# Nanobody mutations against a DUF2188 protein

The target was a bacterial DUF2188 domain-containing protein.

Target sequence: MARKVYWVKPDTDQWKVEHNNVALSRHNTKSAAVDAGTKVAKDNQPSQLRVMKENGTFDYEYTYGDDPFPPKG

Starting nanobody, numbered sequentially along the chain: EVQLVESGGGLVQAGGSLRLSCAASGFTFSDHNMGWYRQAPGKQRVVVASILKSGLGGYPDSVKGRFTISRDNAKNTVYLQMNSLKPEDTAVYYCAKMSDTDDEPAHWGQGTQVTVSS

In silico complex, binder last:
């Protein structure tokens, strides 16, 4: 399913929330960036938040919002 | 029919400023994310600013601190304020309506030429 994707990535000595190759915000800690990324992903459902480790490899993701065309019921 | 009409391009000296406008019609403007992209001669079209329906803007490092995206939902218009322009900012600038599902560019305007002379 196509979803909007928001990333939390390391960026030099900071962490950024990134979407479509633009930085939306920067934060001094991973947890602050995850908090900000979570808010923007939840506000823009259907979406995913994808979070990197400090070394730039994938860590984990959260999915927000159901399938855009969920089964009725 | 979705229509996006850019304006405000032109010739400007390095260090100068321009404000681009994109008038939108054919969709509920306030419900959609928008973007500004540019294409320099011989190069791929690349993002220079995005704005979410909430009004939150984002930028690549190449223009951060110099470009500001904004929107006016009452006028169905998205803007790009470009300050401290450099010759490498010379390009055709395009307004884009982002897809509702994956937020990739789905519709484009005709583009407006920006030329920055040294």
């Amino acid at each position: 399913m196509a979803r909007k994707v928001y990333w939390v990535k390391p960026d030099t000595d900071q962490w950024k929330v990134e979407h479509n190759n633009v930085a939306l915000s920067r934060h001094n800690t991973k947890s602050a960036a995850v908090d900000a990324g979570t808010k923007v992903a939840k506000d823009n459902q259907p979406s995913q938040l994808r979070v990197m480790k400090e070394n730039g490899t994938f860590d984990y993701e959260y999915t927000y919002g159901d399938d855009p065309f969920p089964p009725k019921g | 029919e979705v229509q996006l009409v850019e304006s405000g391009g032109g010739l400007v000296q390095a260090g100068g400023s321009l404000r681009l406008s994109c008038a939108a019609s054919g969709f509920t403007f306030s419900d959609h994310n928008m973007g500004w992209y540019r294409q320099a001669p011989g190069k791929q079209r690349v993002v220079v600013a995005s704005i979410l329906k909430s009004g939150l803007g984002g930028y690549p490092d190449s223009v951060k601190g110099r470009f500001t995206i904004s929107r006016d939902n009452a006028k169905n218009t998205v803007y790009l304020q470009m300050n401290s322009l450099k010759p490498e900012d010379t390009a055709v600038y395009y307004c884009a309506k982002m897809s509702d599902t994956d937020d990739e560019p789905a519709h484009w305007g005709q583009g407006t030429q920006v030329t920055v002379s040294s």

All structures were computed models, and all binding outcomes were predicted from them rather than measured.

## p.Met98Asp

Met98, in the binder's CDR3, only grazed target Asn20. Replacing it with aspartate was predicted to stabilize the complex, and this design became the template, the base for further mutations. Asp98 formed a salt bridge with target Lys4, a likely source of the gain. The binder's CDR2 also gained contacts with target Tyr6 and Asn44, while its residues 100–102 lost contacts with target Ala2 and Lys4.

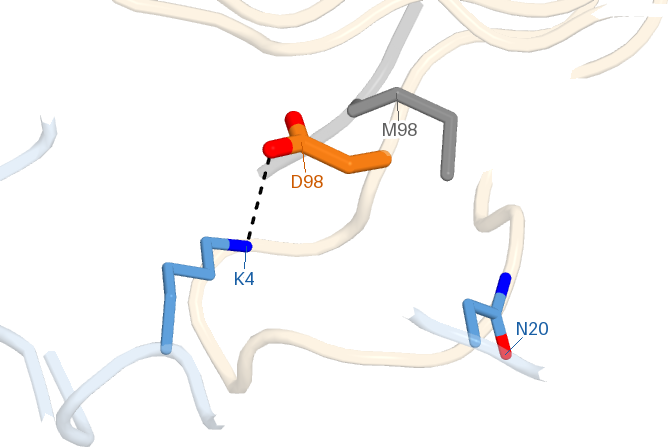
p.Met98Asp beside target Lys4 and Asn20, with the old side chain gray, the new one orange and target residues blue. These views use one predicted model apiece and draw its polar contacts as dashes; the text goes by what most predictions agree on, which may be fewer bonds.

## p.Leu56Phe + p.Asp102Tyr

Leu56 in CDR2 rested against target Leu24 and Val40, and the backbone of CDR3's Asp102 hydrogen-bonded to target Lys4. The double mutant ranked far lower than the template and could not be placed reliably. Crowding at position 56 or lost charge at 102 may have been responsible.

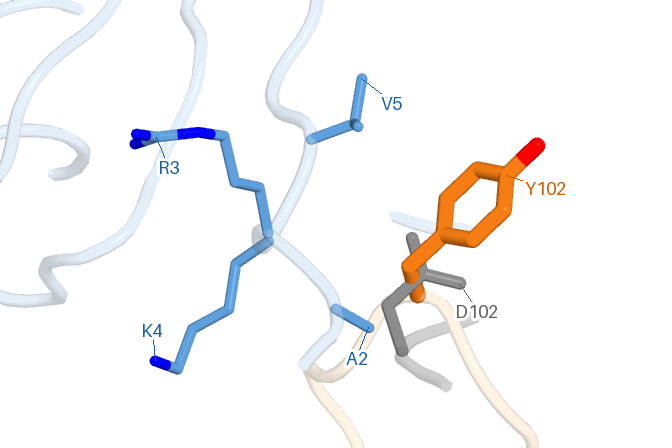
p.Asp102Tyr with target Ala2, Arg3, Lys4 and Val5.

## p.Gly57Thr + p.Asp100His

Gly57 in CDR2 brushed target Leu24, while Asp100 in CDR3 lay against target Met1. These mutations were predicted to be strongly deleterious. No dependable binding mode emerged, perhaps because threonine restricted the backbone or histidine removed a useful negative charge.

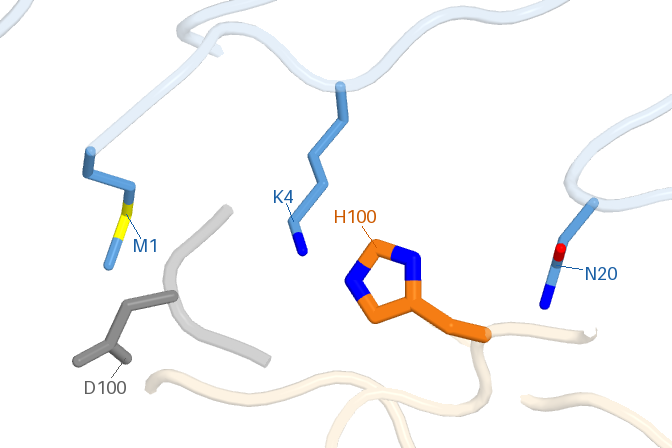
p.Asp100His overlaid on the template's pose, near target Met1, Lys4 and Asn20.

## p.Glu104Asp + p.Pro105Phe

In CDR3, Glu104 had no lasting target contact and Pro105 just reached target Asn20. The pair was predicted to be beneficial and was carried forward. Asp104 now grazed target Asn20, and Phe105 made no steady contact. Their neighbor Asp103 gained packing against target Lys4 and a hydrogen bond to target His19, suggesting an indirect benefit through loop shape that could have come from either mutation.

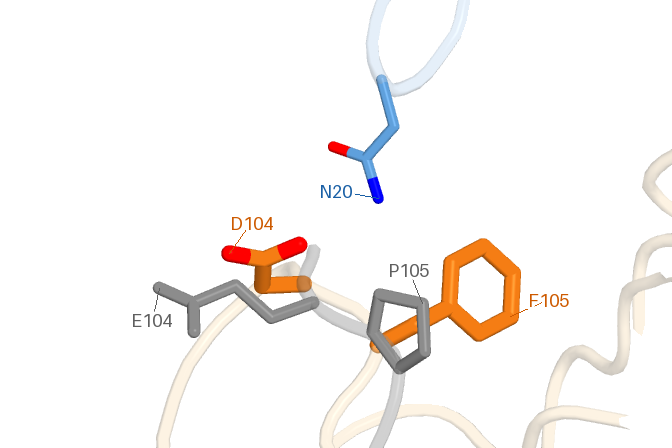
p.Glu104Asp + p.Pro105Phe with target Asn20.

## p.Ser54His + p.Gly58Trp

Within CDR2, Ser54 touched target Asp43 and hydrogen-bonded to target Asn44 through backbone and side chain. Gly58 skimmed target residues 22–24. The combination was predicted to destabilize the complex severely, and its geometry was uncertain. Bulky rings may not have fitted so close to the target, and serine's hydroxyl was gone.

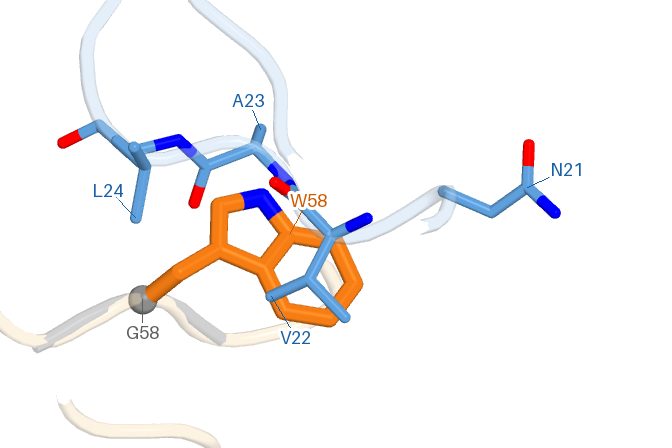
p.Gly58Trp overlaid on the template's pose, beside target Asn21 through Leu24.

## p.Asp100Leu + p.Thr101Tyr

CDR3's Asp100 shared a backbone hydrogen bond with target Ala2, which binder Thr101 touched lightly. This design ranked far lower and had no trustworthy placement. Losing the acid near the target's basic N-terminal segment was a plausible cause, though tyrosine could have contributed.

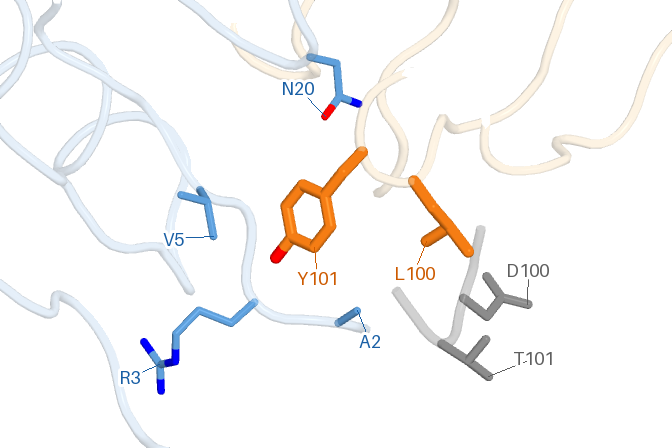
p.Asp100Leu + p.Thr101Tyr overlaid on the template's pose, with target Ala2, Arg3, Val5 and Asn20.

## p.Asp100Phe

Here binder Asp100, backbone-bonded to target Ala2, was changed alone. Phenylalanine was predicted to be very harmful. The complex could not be modeled with confidence. Since a backbone bond needs no particular side chain, aspartate probably mattered through charge or loop conformation.

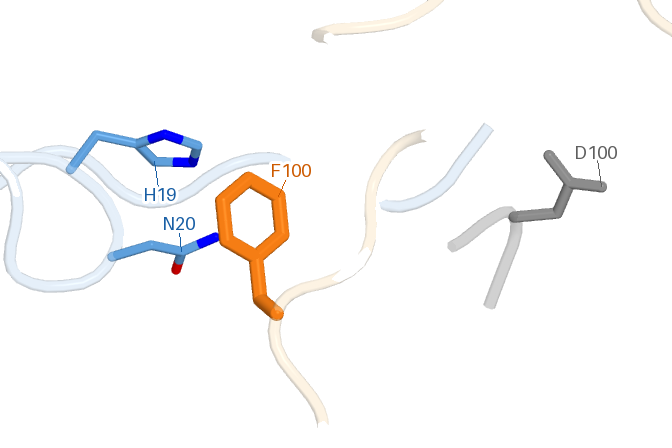
p.Asp100Phe overlaid on the template's pose, near target His19 and Asn20.

## p.Asp102Met

The backbone of Asp102 in CDR3 hydrogen-bonded to target Lys4. With methionine there, the design ranked far below the template and lacked a reliable pose. Like the earlier tyrosine, methionine removed a negative charge near the lysine, which may have weakened the modeled attraction.

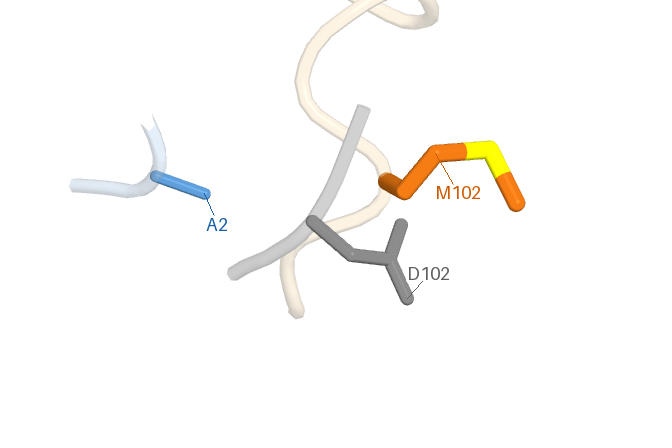
p.Asp102Met with target Ala2.

## p.Ser50Gly + p.Leu52Ile

In CDR2, Ser50 brushed target Val22, and Leu52 nestled against target Tyr6, His19 and Asn44. Together the mutations were predicted to be highly deleterious. The binder's position was unresolved. Glycine might have loosened the strand, or isoleucine's branching near the backbone might have fitted poorly.

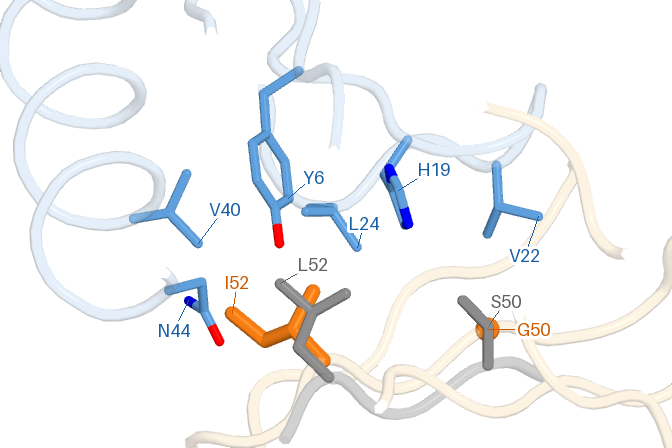
p.Ser50Gly + p.Leu52Ile among target residues including Tyr6, His19, Val22 and Asn44.

## p.Asn33Glu + p.Thr101Asn

Asn33 in CDR1 made glancing contact with target Lys4, Tyr6 and His19, as CDR3's Thr101 did with target Ala2. The design ranked higher and became the template. Glu33 formed a salt bridge with target Lys4, and both touched and hydrogen-bonded to target His19, while Asn101 stayed peripheral. Binder Asp103 traded its bond to target His19 for one to Asn20, and binder Asp100 lost its backbone bond to target Ala2. Glutamate's reach and charge offered a likely explanation, although the mutations were introduced together.

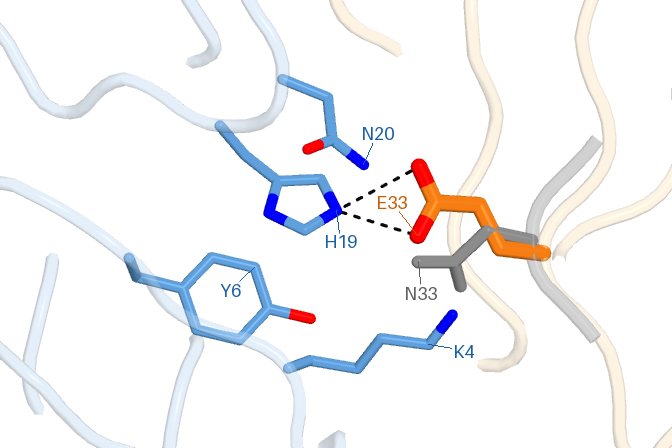
p.Asn33Glu with target Lys4, Tyr6, His19 and Asn20.

## p.Asn101Leu

Asn101 in CDR3 only skimmed target Ala2. Leucine was predicted to be neutral, and the template kept asparagine. The contact remained just as faint, suggesting that this side chain contributed little.

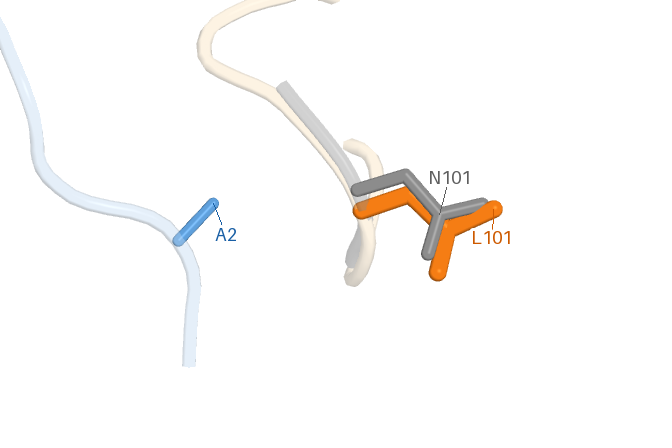
p.Asn101Leu beside target Ala2.

## p.Gly57Arg + p.Phe105Leu

Gly57 in CDR2 grazed target Leu24, whereas Phe105 in CDR3 had no steady target partner. Mutating both was predicted to destabilize the complex greatly. No convincing arrangement was found. Both designs that replaced Gly57 fared badly, consistent with a need for glycine, but each carried another mutation.

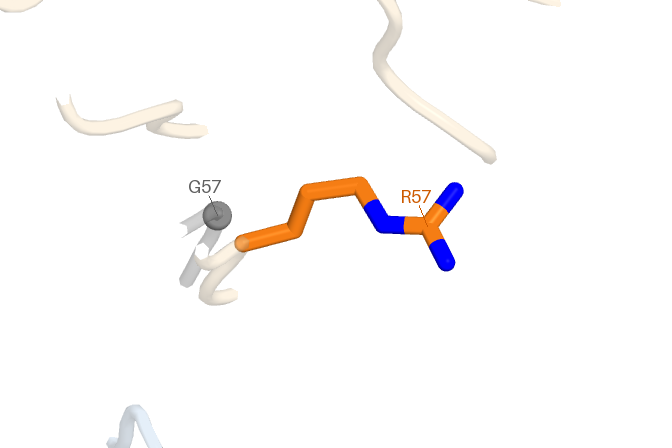
p.Gly57Arg, with no target residue close enough to draw.

## p.Asp100Trp

In this template, CDR3's Asp100 lightly touched target Met1 and Ala2. The tryptophan design ranked far lower. Trp100 lay against target Ala2, and binder Tyr37 and Pro60 gained contacts, but Glu33 lost its salt bridge to target Lys4, and binder Leu52 and Lys53 lost their packing against target Asn44. The new contacts apparently cost more valuable ones.

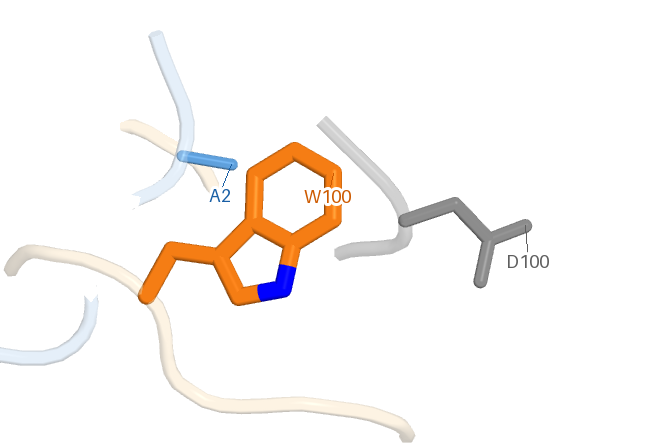
p.Asp100Trp near target Ala2, with the template laid onto the new pose.

## p.Asp103Tyr

Asp103 in CDR3 leaned on target Lys4 and hydrogen-bonded to the target's Asn20 and Val5 backbone. Tyrosine was predicted to be strongly deleterious. It made no lasting target contact, and CDR2 lost interactions with target Asn44 and Gln45, although binder Glu33 gained a bond to target Asn20. The large ring probably could not occupy the short carboxylate's polar niche.

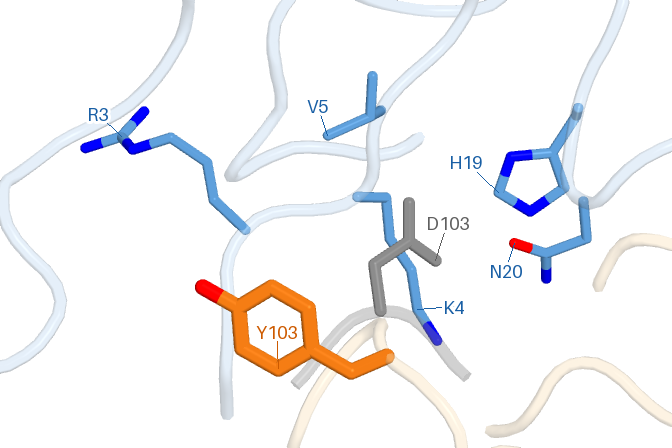
p.Asp103Tyr with target Arg3, Lys4, Val5, His19 and Asn20.

## p.Asp98Phe

CDR3's Asp98 formed a salt bridge with target Lys4. Swapping in phenylalanine was predicted to be very harmful, and left the binding mode uncertain. An uncharged ring cannot make that bridge, which likely explained the drop.

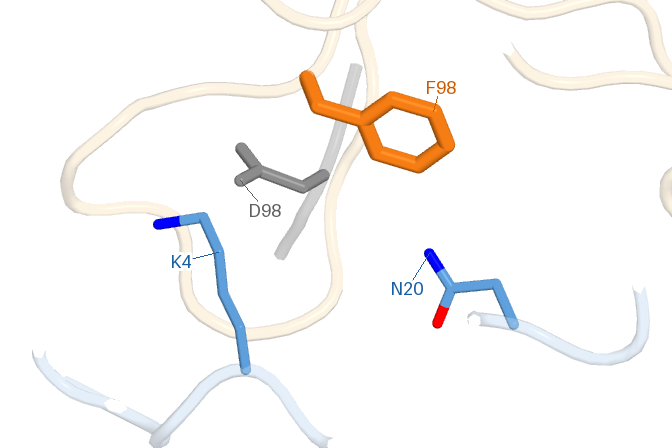
p.Asp98Phe beside target Lys4 and Asn20.

## p.Glu33Ser

Glu33 in CDR1 engaged target Lys4 by a salt bridge and target His19 by a hydrogen bond. The serine design ranked much lower and could not be positioned reliably. Serine presumably lacked the necessary charge and length, which supported Glu33 as the source of the earlier gain.

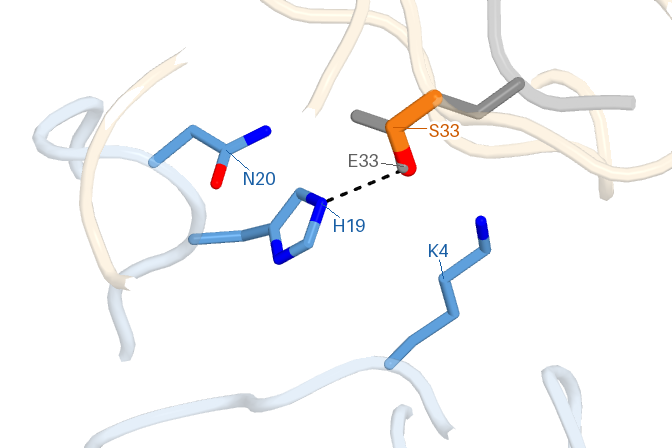
p.Glu33Ser with target Lys4, His19 and Asn20.

## p.Leu52Thr

Leu52 in CDR2 sat against target Tyr6 and Asn44. Threonine was predicted to be harmless but no improvement, so it was not kept. It retained only the Asn44 contact. New hydrogen bonds, from binder Glu33 to target Asn20 and from the binder's Lys53 backbone to target Asn44, may have offset the lost packing.

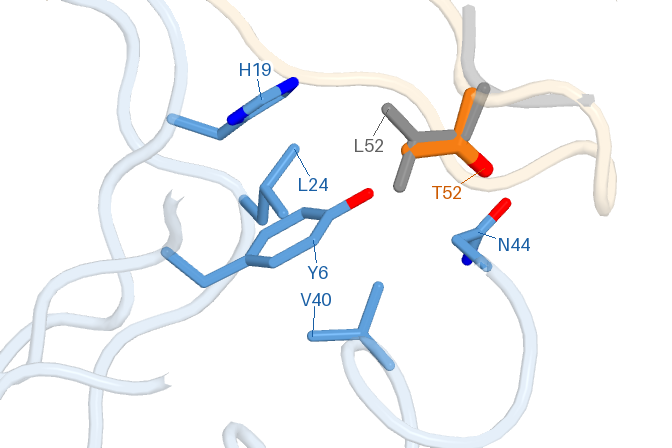
p.Leu52Thr among target Tyr6, His19, Leu24, Val40 and Asn44.

## p.Asp98Ser + p.Ser99Thr

In CDR3, Asp98 paired with target Lys4 and Ser99 brushed target Ala2. The mutations were predicted to destabilize the complex sharply, and no credible pose remained. As with phenylalanine at position 98, the missing charge was the simplest explanation, though Thr99 was not tested alone.

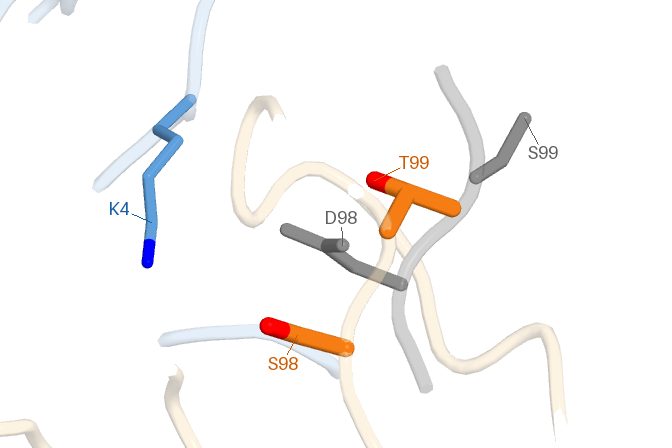
p.Asp98Ser + p.Ser99Thr with target Lys4.

## p.Asp100Val + p.Phe105Tyr

CDR3's Asp100 grazed target Met1 and Ala2, while binder Phe105 had no persistent target contact. This design ranked far below the template. The binder shifted, with Val100 just reaching target Asn20 and Tyr105 still unengaged. Binder Tyr37 and Ser50 gained hydrogen bonds to target Asn20, but CDR2 lost packing against target Tyr6 and Asn44. This again suggested that Asp100 helped orient the binder.

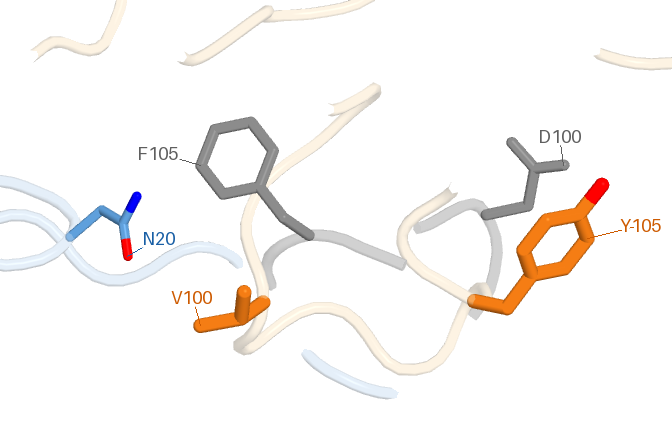
p.Asp100Val + p.Phe105Tyr near target Asn20, with the template laid onto the new pose.

## p.Asn33Glu + p.Met98Asp + p.Thr101Asn + p.Glu104Asp + p.Pro105Phe

The best design carried these five mutations. It ranked far higher than the starting nanobody, and its interface was predicted with confidence.

Final sequence: EVQLVESGGGLVQAGGSLRLSCAASGFTFSDHEMGWYRQAPGKQRVVVASILKSGLGGYPDSVKGRFTISRDNAKNTVYLQMNSLKPEDTAVYYCAKDSDNDDDFAHWGQGTQVTVSS

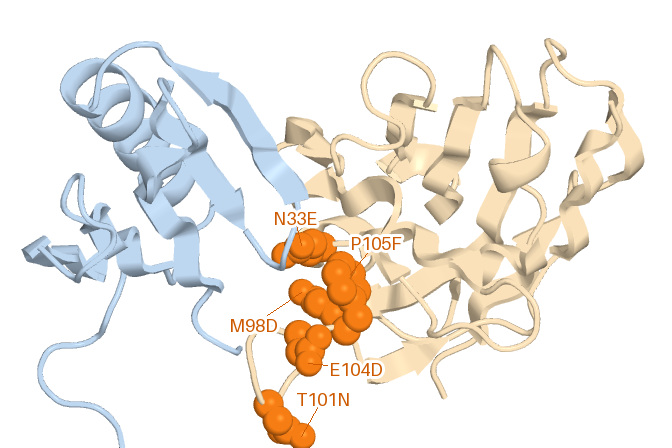
The final complex, with the target pale blue, the binder pale orange and side chains that differ from the start as orange spheres.

The predictions favored acidic binder residues around target Lys4: glutamate at 33, long enough to reach target His19 too, aspartate at 98 for its salt bridge, and aspartate at 103 for hydrogen bonds to target Val5 and Asn20. They also favored aspartates at 100 and 102, although direct contacts did not explain that preference.

Elsewhere, the modeled interface used hydrophobic Val47 against target Val22, and Leu56 against target Leu24 and Val40. Binder Lys53 and Ser54 hydrogen-bonded to the target's Asn44–Gln45 loop, the Tyr59 backbone paired with target Ala23, and binder Asp61 formed a salt bridge with target Arg26. None of these binder positions was tested alone. Position 52 accepted leucine or threonine, and 101 asparagine or leucine.

The predictions argued against trading the acids at 33, 98, 100, 102 or 103 for uncharged side chains and, less certainly because those mutations came in pairs, against adding bulk at positions 54 and 56–58.